We began with a helical minibinder of 94 residues, lying with its first two helices against the strands and loops of its target, a cupin domain-containing protein.

The target sequence: MIKLAGTYELETRKNMKSGPGEVTLEKFFVKEDFGGGQRVRVCSKLILPPGSGIGLHAHEGEDEVYIVTKGRGKVNDNGTIAEITVGDTVLTGKGNSHAVECVGDETLEIIALVVTY

The starting design: QTLKELIDEVQELFYEFKKQLEYVPSENKEYFKEQFEEQDNEYDNRIDNYYDEYESGSGAASPAEAALEYAEMYELSQYMLEELKELMEELLQQ

Here is the predicted structure of the unmutated complex.
């Protein structure tokens, strides 16, 4: 299955997880596109313009991977705080919580993958 | 008012509540923090489930099921908006 850039479904969420600003999800694939137990719940690009973020939230019964592809962010991963940039990754699951914010004046872009147990 | 507009309004109120929590006297803060966290987490889960099913391209199994999901989420969002407004009024009186 091949999907072309510019054809993805976009979803904008205001104050996502009680975070600041607006976040856009660019949906690469949906759960039904996957084989096996359809355990990939999210396969999307997260687009966080300056001033935006996703508030602290938990992942239970699932893992979430972030892969930073553009810009810089500040992540809180279960109490560990770090700045992240292109090429950095974050893995959160097993009931742990995370939050992320865009840092600076360049848009933060993250590939997000959520896999259920 | 569309469902998306209503959800955005509720989310904005949750965000405003979170900001106002910082100004609550420490003796009252834990009560409001617990109310906020429980309702915010539960509503966030319902939002994710709705968007995953409605916005995923797979949708509901039928037009009737889609209409029910929309109506249920709309009613929940109206209820949540009113509950948050009341809780915010209580918080601002501290």
């Amino acid at each position: 299955m091949i999907k072309l850039a510019g054809t993805y479904e976009l979803e904008t969420r205001k104050n996502m997880k009680s975070g600041p600003g607006e976040v856009t999800l660019e949906k690469f694939f949906v759960k039904e596109d996957f084989g096996g137990g359809q355990r990939v719940r999210v396969c999307s690009k997260l687009i966080l313009p300056p001033g935006s973020g996703i508030g602290l939230h938990a992942h239970e019964g699932e893992d979430e991977v972030y892969i930073v592809t553009k810009g810089r962010g500040k992540v809180n991963d279960n109490g560990t705080i770090a700045e992240i940039t292109v090429g950095d990754t974050v893995l959160t699951g097993k009931g742990n919580s995370h939050a992320v914010e865009c840092v600076g004046d360049e848009t933060l872009e993250i590939i997000a993958l959520v896999v259920t147990y | 008012q569309t469902l998306k507009e209503l959800i955005d309004e509720v989310q904005e109120l949750f965000y405003e509540f979170k900001k106002q929590l910082e100004y609550v006297p420490s003796e009252n803060k834990e009560y409001f923090k617990e109310q906020f966290e429980e309702q915010d987490n539960e509503y966030d889960n319902r939002i994710d489930n709705y968007y995953d099913e409605y916005e995923s391209g797979s949708g509901a199994a039928s037009p009737a099921e889609a209409a029910l999901e929309y109506a249920e989420m709309y009613e929940l969002s109206q209820y949540m908006l009113e509950e948050l407004k009341e809780l915010m009024e209580e918080l601002l009186q501290q």

Along the first helix, the binder's K4, D8, Q11, E12, Y15 and K18 followed the target from T12 to P20, where a strand ran into a loop. On the second helix, D48 and D52 made salt bridges to basic target residues, and Y51 rested against the target's E11 and R13. Every structure and every change in binding you will meet here was computed, and none was measured. Each mutant was built on the best design so far, which I call the baseline, and compared with it.

The first mutant combined S56->P and G59->S in a binder loop. S56 had only grazed the target's E9, K27, V30 and E32, and G59 had no lasting contact. In short, predicted binding moved in neither direction, and the baseline stayed. Proline still brushed the target's E9, S59 found no partner, and the binder's A60 settled against the target's E32. These light contacts seemed to count for little.

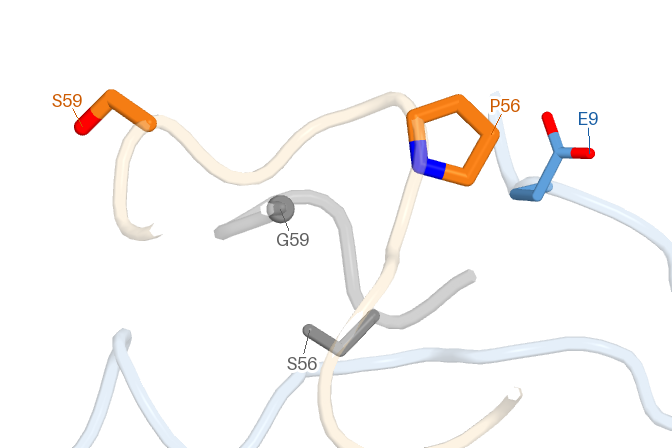
S56->P and G59->S near the target's E9, with the old binder laid onto the new pose, old side chains gray, new ones orange and target residues blue. In every panel, a dashed line is a polar contact in that particular model; some don't hold up in repeat predictions, and the text doesn't count them.

Next came V24->A with D44->N. The binder's V24 sat in a loop without engaging the target, while D44, on the second helix, leaned on the target's K17. Modelled binding afterward was about unchanged, and neither mutation was kept. Asparagine held the same contact, and the binder's E12 gained packing against the target's K14. The charge at position 44 appeared dispensable.

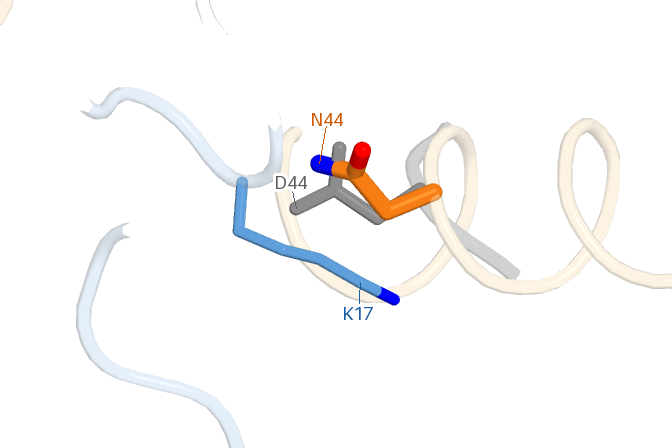
D44->N beside the target's K17.

R46->I replaced a second-helix arginine that had no stable contact with the target. By prediction, this left the binder about as potent as the baseline, which stood. Isoleucine made no contact either, which probably explained why so different a side chain mattered so little.

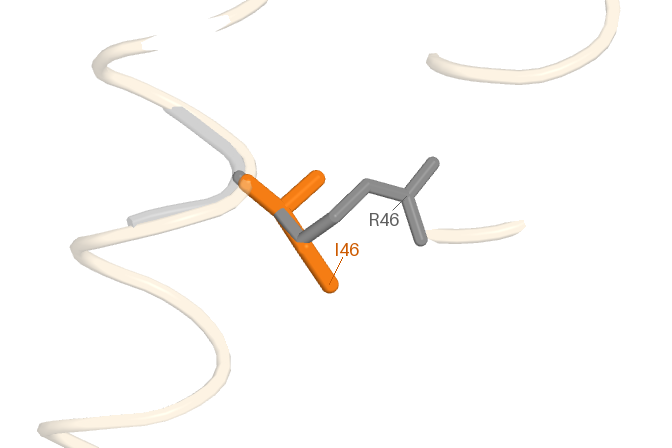
R46->I, with no target residue near enough to draw.

Y15->S and K18->Y arrived together on the first helix. Y15 had lain across the target's N15, S18, G19 and P20, and K18 had hydrogen-bonded to the backbone of that same S18. As for this pair, the mutant was predicted to bind far more loosely, and it was dropped. It could not be placed on the target with confidence, so there were no new contacts to read. Losing both holds on one loop was a plausible cause, though their shares could not be separated.

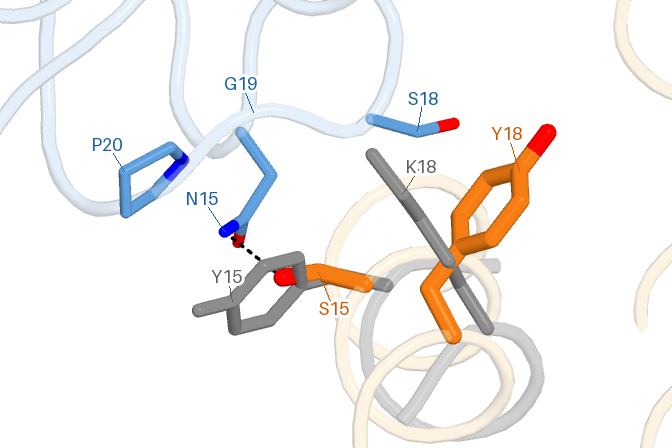
Y15->S and K18->Y with the target's N15, S18, G19 and P20.

Y15->L then changed only the tyrosine that covered that target loop. This mutant's affinity was estimated to be far lower than the baseline's, so tyrosine stayed. Again no reliable pose emerged. Leucine is hydrophobic but shorter and branched, which suggested that a greasy side chain alone could not replace the broad, flat ring.

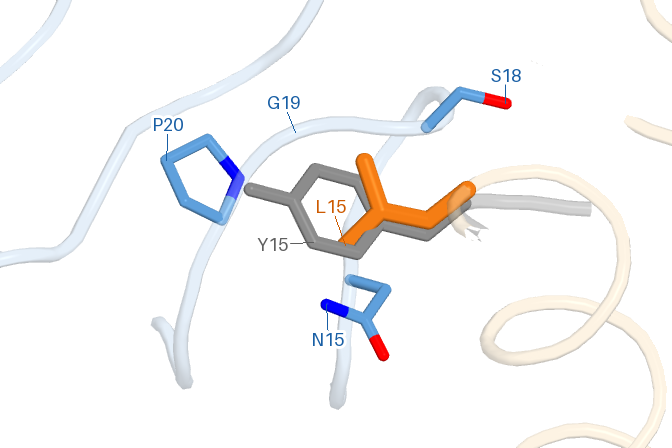
Y15->L with the target's N15, S18, G19 and P20.

Another mutant paired E12->D with D44->Q. The binder's E12 had formed a salt bridge with the target's K14, and D44 had rested on the target's K17. What the pair did to computed binding was reduce it, and the baseline held. Both contacts survived, with D12 also packing against K14, and the binder's E55 gained a salt bridge to the target's K27. However, Y15 lost its packing against the target's S18. Perhaps the altered side-chain lengths shifted the binder on the loop, but neither mutation was tested alone.

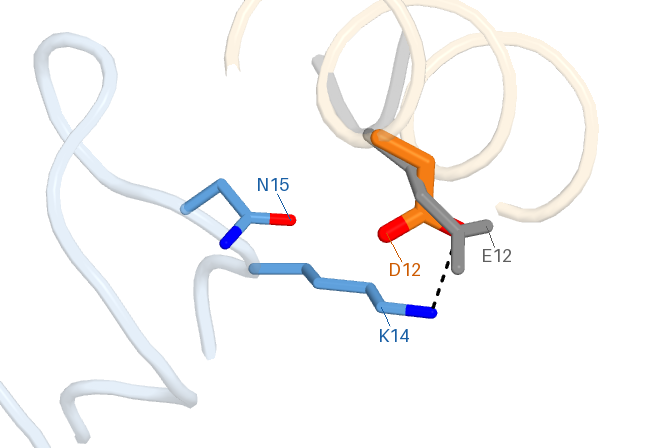
E12->D beside the target's K14 and N15.

Y54->F removed the hydroxyl from a second-helix tyrosine with no persistent target contact. To sum it up, predicted binding went neither up nor down, and the mutation was left behind. Phenylalanine was just as uninvolved, so the hydroxyl apparently offered the interface nothing.

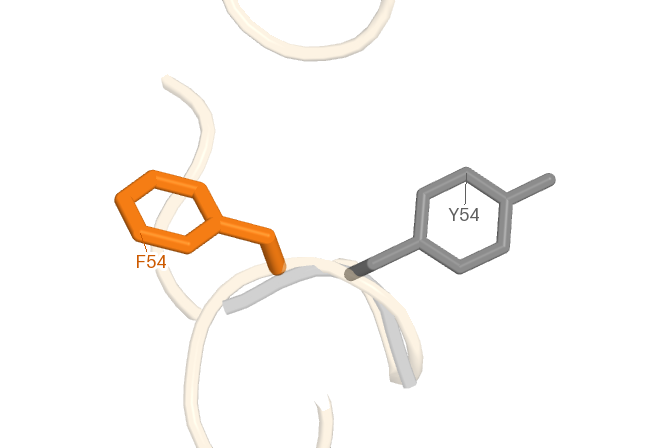
Y54->F, with no target residue within drawing range.

Back on the first helix, E12->L and Y15->R replaced the salt-bridge partner of the target's K14 and the ring over the target's loop. Binding after these mutations was predicted to be greatly reduced, and both were discarded. Arginine lay against the target's S18, G19 and P20 and hydrogen-bonded to the S18 backbone, but the binder's K18 lost its own bond there. L12 merely skimmed the target's N15, and the binder's E53 came near the like-charged E32 of the target. Either mutation could have contributed, and reaching the loop was evidently not enough.

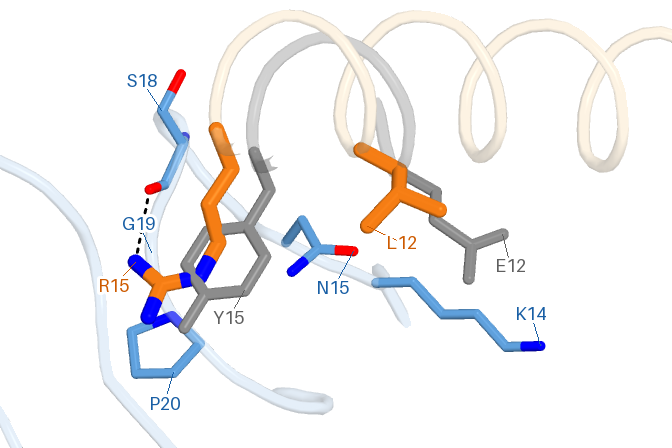
Y15->R and E12->L with the target's K14, N15, S18, G19 and P20.

S58->H enlarged a binder loop residue that rested on the target's E32. The model made this binder about equally potent, so the baseline remained. Histidine kept that contact, and the binder's E12 added packing against the target's K14. There seemed to be room for a larger residue here, but no reward for it.

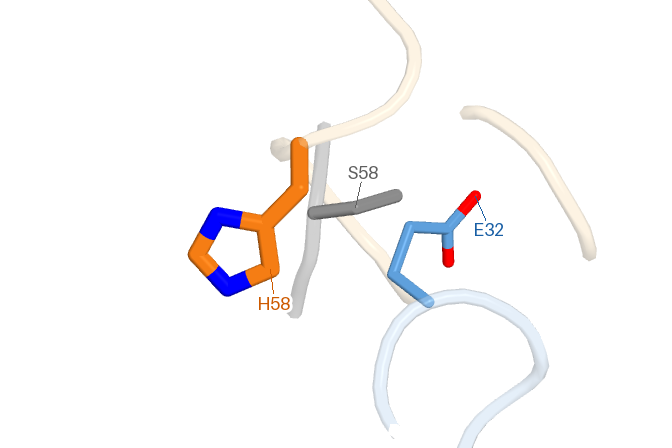
S58->H beside the target's E32.

Q11->S shortened a first-helix residue that had hydrogen-bonded to the backbone of the target's N15. As for this one, it was predicted to bind more tightly, and it became the new baseline. Serine gave up the hydrogen bond and only brushed the target's K14 and N15, so the contacts did not explain the gain. One possibility was that fitting glutamine into this space cost more than its bond returned.

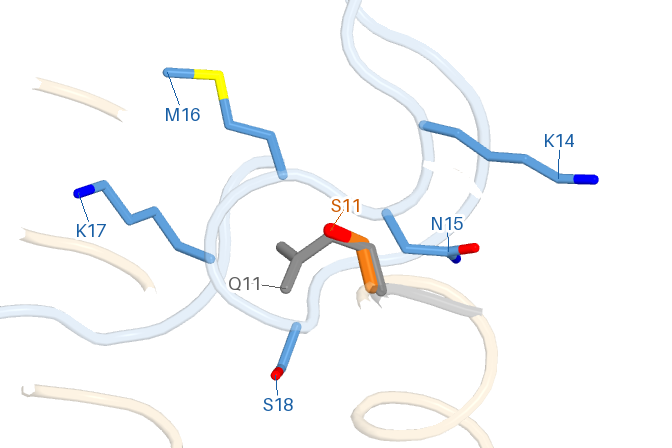
Q11->S with the target's K14, N15, M16, K17 and S18.

With S11 in place, the next mutant added D8->E and Y51->K. The binder's D8 had packed against the target's K14, and Y51 against the target's E11 and R13. Affinity was estimated to be lower than the baseline's, and neither mutation went forward. Both new residues kept those contacts, and the binder's D52 gained packing on the target's R41. K51 made a salt bridge with the target's E11, but also put a positive charge beside R13. That repulsion or the missing ring may have outweighed the bridge, although D8->E could not be excluded.

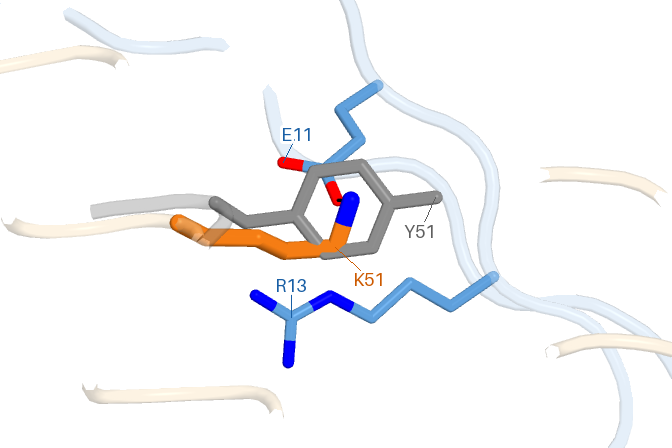
Y51->K beside the target's E11 and R13.

Y15->L was then tried on the S11 baseline, where tyrosine still spanned the target's N15, S18, G19 and P20. What it did to predicted binding was cut it sharply, and tyrosine was retained. This time there was a pose to inspect, and leucine reached only the target's N15. That supported the idea that the ring's value lay in covering the whole turn.

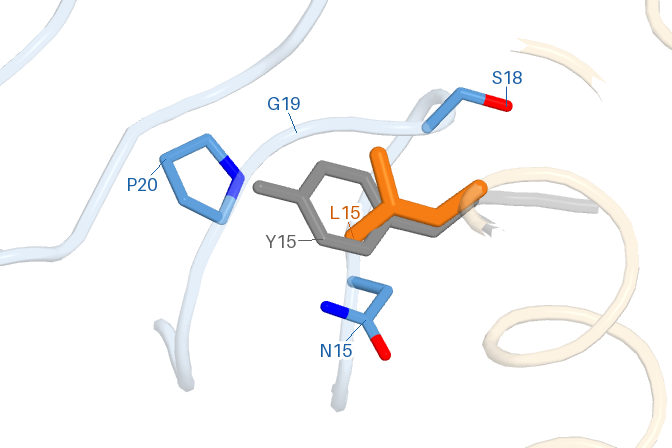
Y15->L alongside the target's N15, S18, G19 and P20.

Y79->E put a charge on the third helix, where tyrosine had no regular contact with the target. The short version was no real movement in computed binding, and no change of baseline. Glutamate also stayed out of the interface, the likely reason. The binder's E12 picked up packing against the target's K14, as it had in other neutral mutants.

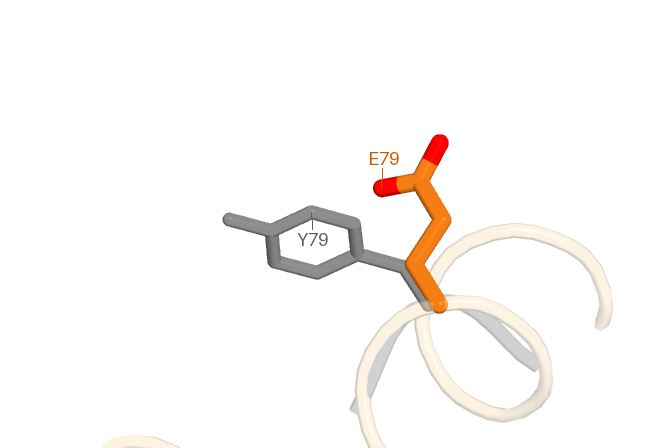
Y79->E, with no target residue close enough to show.

S11->Q and E53->N came as a pair. The binder's S11 had lightly touched the target's K14 and N15, while E53, on the second helix, had a salt bridge with the target's K31. Binding after these mutations was expected to be reduced, so S11 and E53 stayed. Glutamine recovered its bond to the backbone of the target's N15, and N53 lost touch with the target. This fitted the earlier preference for serine, though the lost salt bridge may also have mattered.

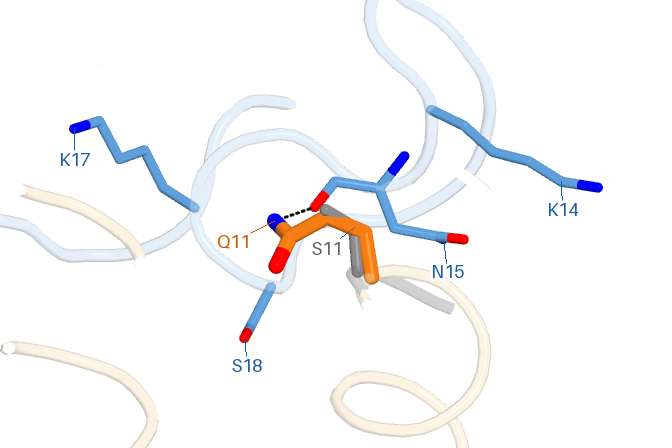
S11->Q with the target's K14, N15, K17 and S18.

N45->K changed a second-helix asparagine that had no settled partner on the target. It was predicted to leave the binder about as potent as before, and it was not adopted. Lysine found no partner either, so its charge presumably sat too far from the target's basic residues to matter.

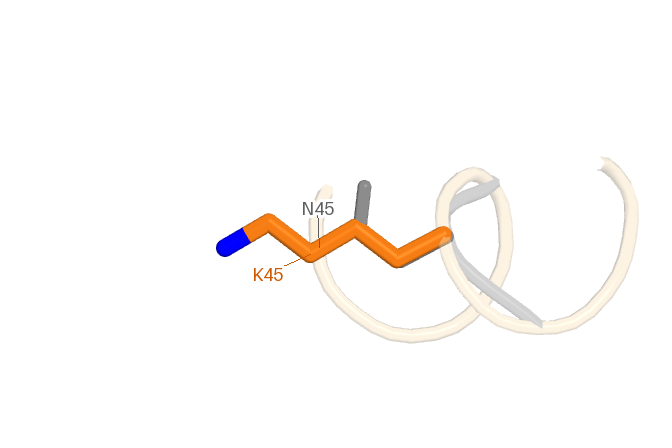
N45->K, with no target residue near enough to appear.

Q35->I and D40->A both fell on the second helix. Q35 had not engaged the target, whereas D40 had hydrogen-bonded to the target's S18. In this case the prediction was tighter binding, and both mutations joined S11 in the baseline. I35 made no contact and A40 only grazed S18, but the binder's F36 now packed against that serine, and Y51 gained a backbone hydrogen bond with the target's K27. Removing aspartate may have spared the cost of burying a charge and let F36 approach, but no mutant separated the two changes.

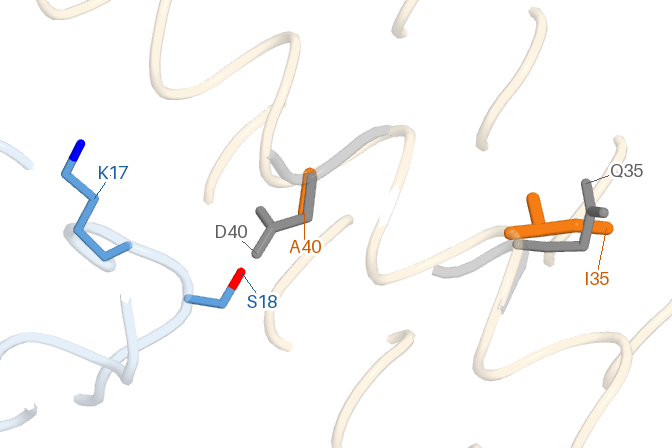
D40->A and Q35->I with the target's K17 and S18.

E42->I was combined with S56->P. The binder's E42, on the second helix, had no sustained target contact, and S56 just reached the target's E9. Affinity was estimated to be close to that of the baseline, which stayed. Neither new residue engaged the target. The binder's D52 lost a salt bridge to the target's R13, and S58 lost its packing on the target's E32, suggesting that neither contact was essential.

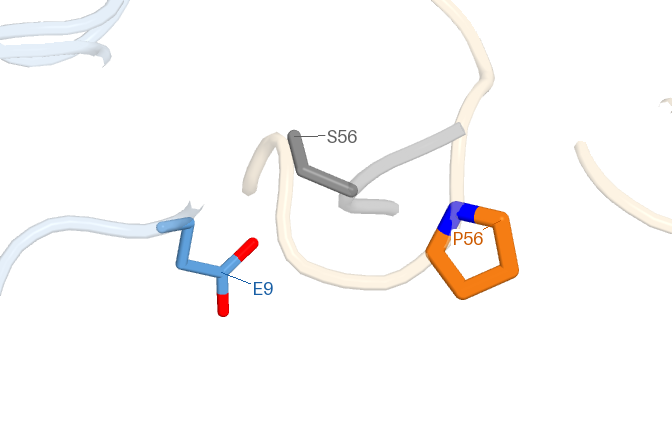
S56->P with the target's E9.

The best design overall therefore carried Q11->S, Q35->I and D40->A. It was predicted to bind far better than the start, with a confidently modelled interface.

Its sequence: QTLKELIDEVSELFYEFKKQLEYVPSENKEYFKEIFEEQANEYDNRIDNYYDEYESGSGAASPAEAALEYAEMYELSQYMLEELKELMEELLQQ

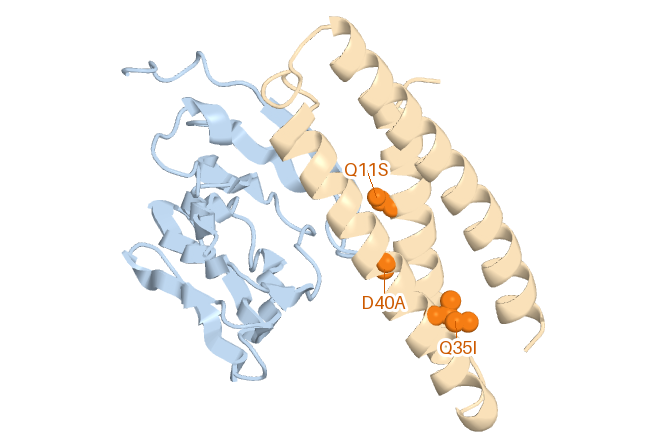
The whole final complex, with the target pale blue, the binder pale orange and the side chains that differ from the start as orange spheres.

So what did this target want from a binder? Most clearly, the predictions favored tyrosine at binder position 15, spread over the target's N15, S18, G19 and P20. Leucine fared far worse there, as did serine and arginine in their double mutants. Around that loop they favored a small serine at binder position 11 and, in company with I35, alanine at 40, while K18 and F36 met the target's S18. Both gains surrendered a hydrogen bond, so a polar contact was not automatically worth keeping.

Elsewhere, the favored binder answered the target's positive charges with acids: E12 for K14, D48 for R13 and K17, D52 for R13 and R41, and E53 for K31. It also kept Y51 over the target's E11 and R13. On the less direct evidence of paired mutations, the predictions argued against shortening or removing the binder's E12, lengthening D44, neutralizing E53 or putting lysine at 51. Changes at binder positions 24, 42, 45, 46, 54 and 79, or in the loop from 56 to 59, were tolerated but brought no predicted gain.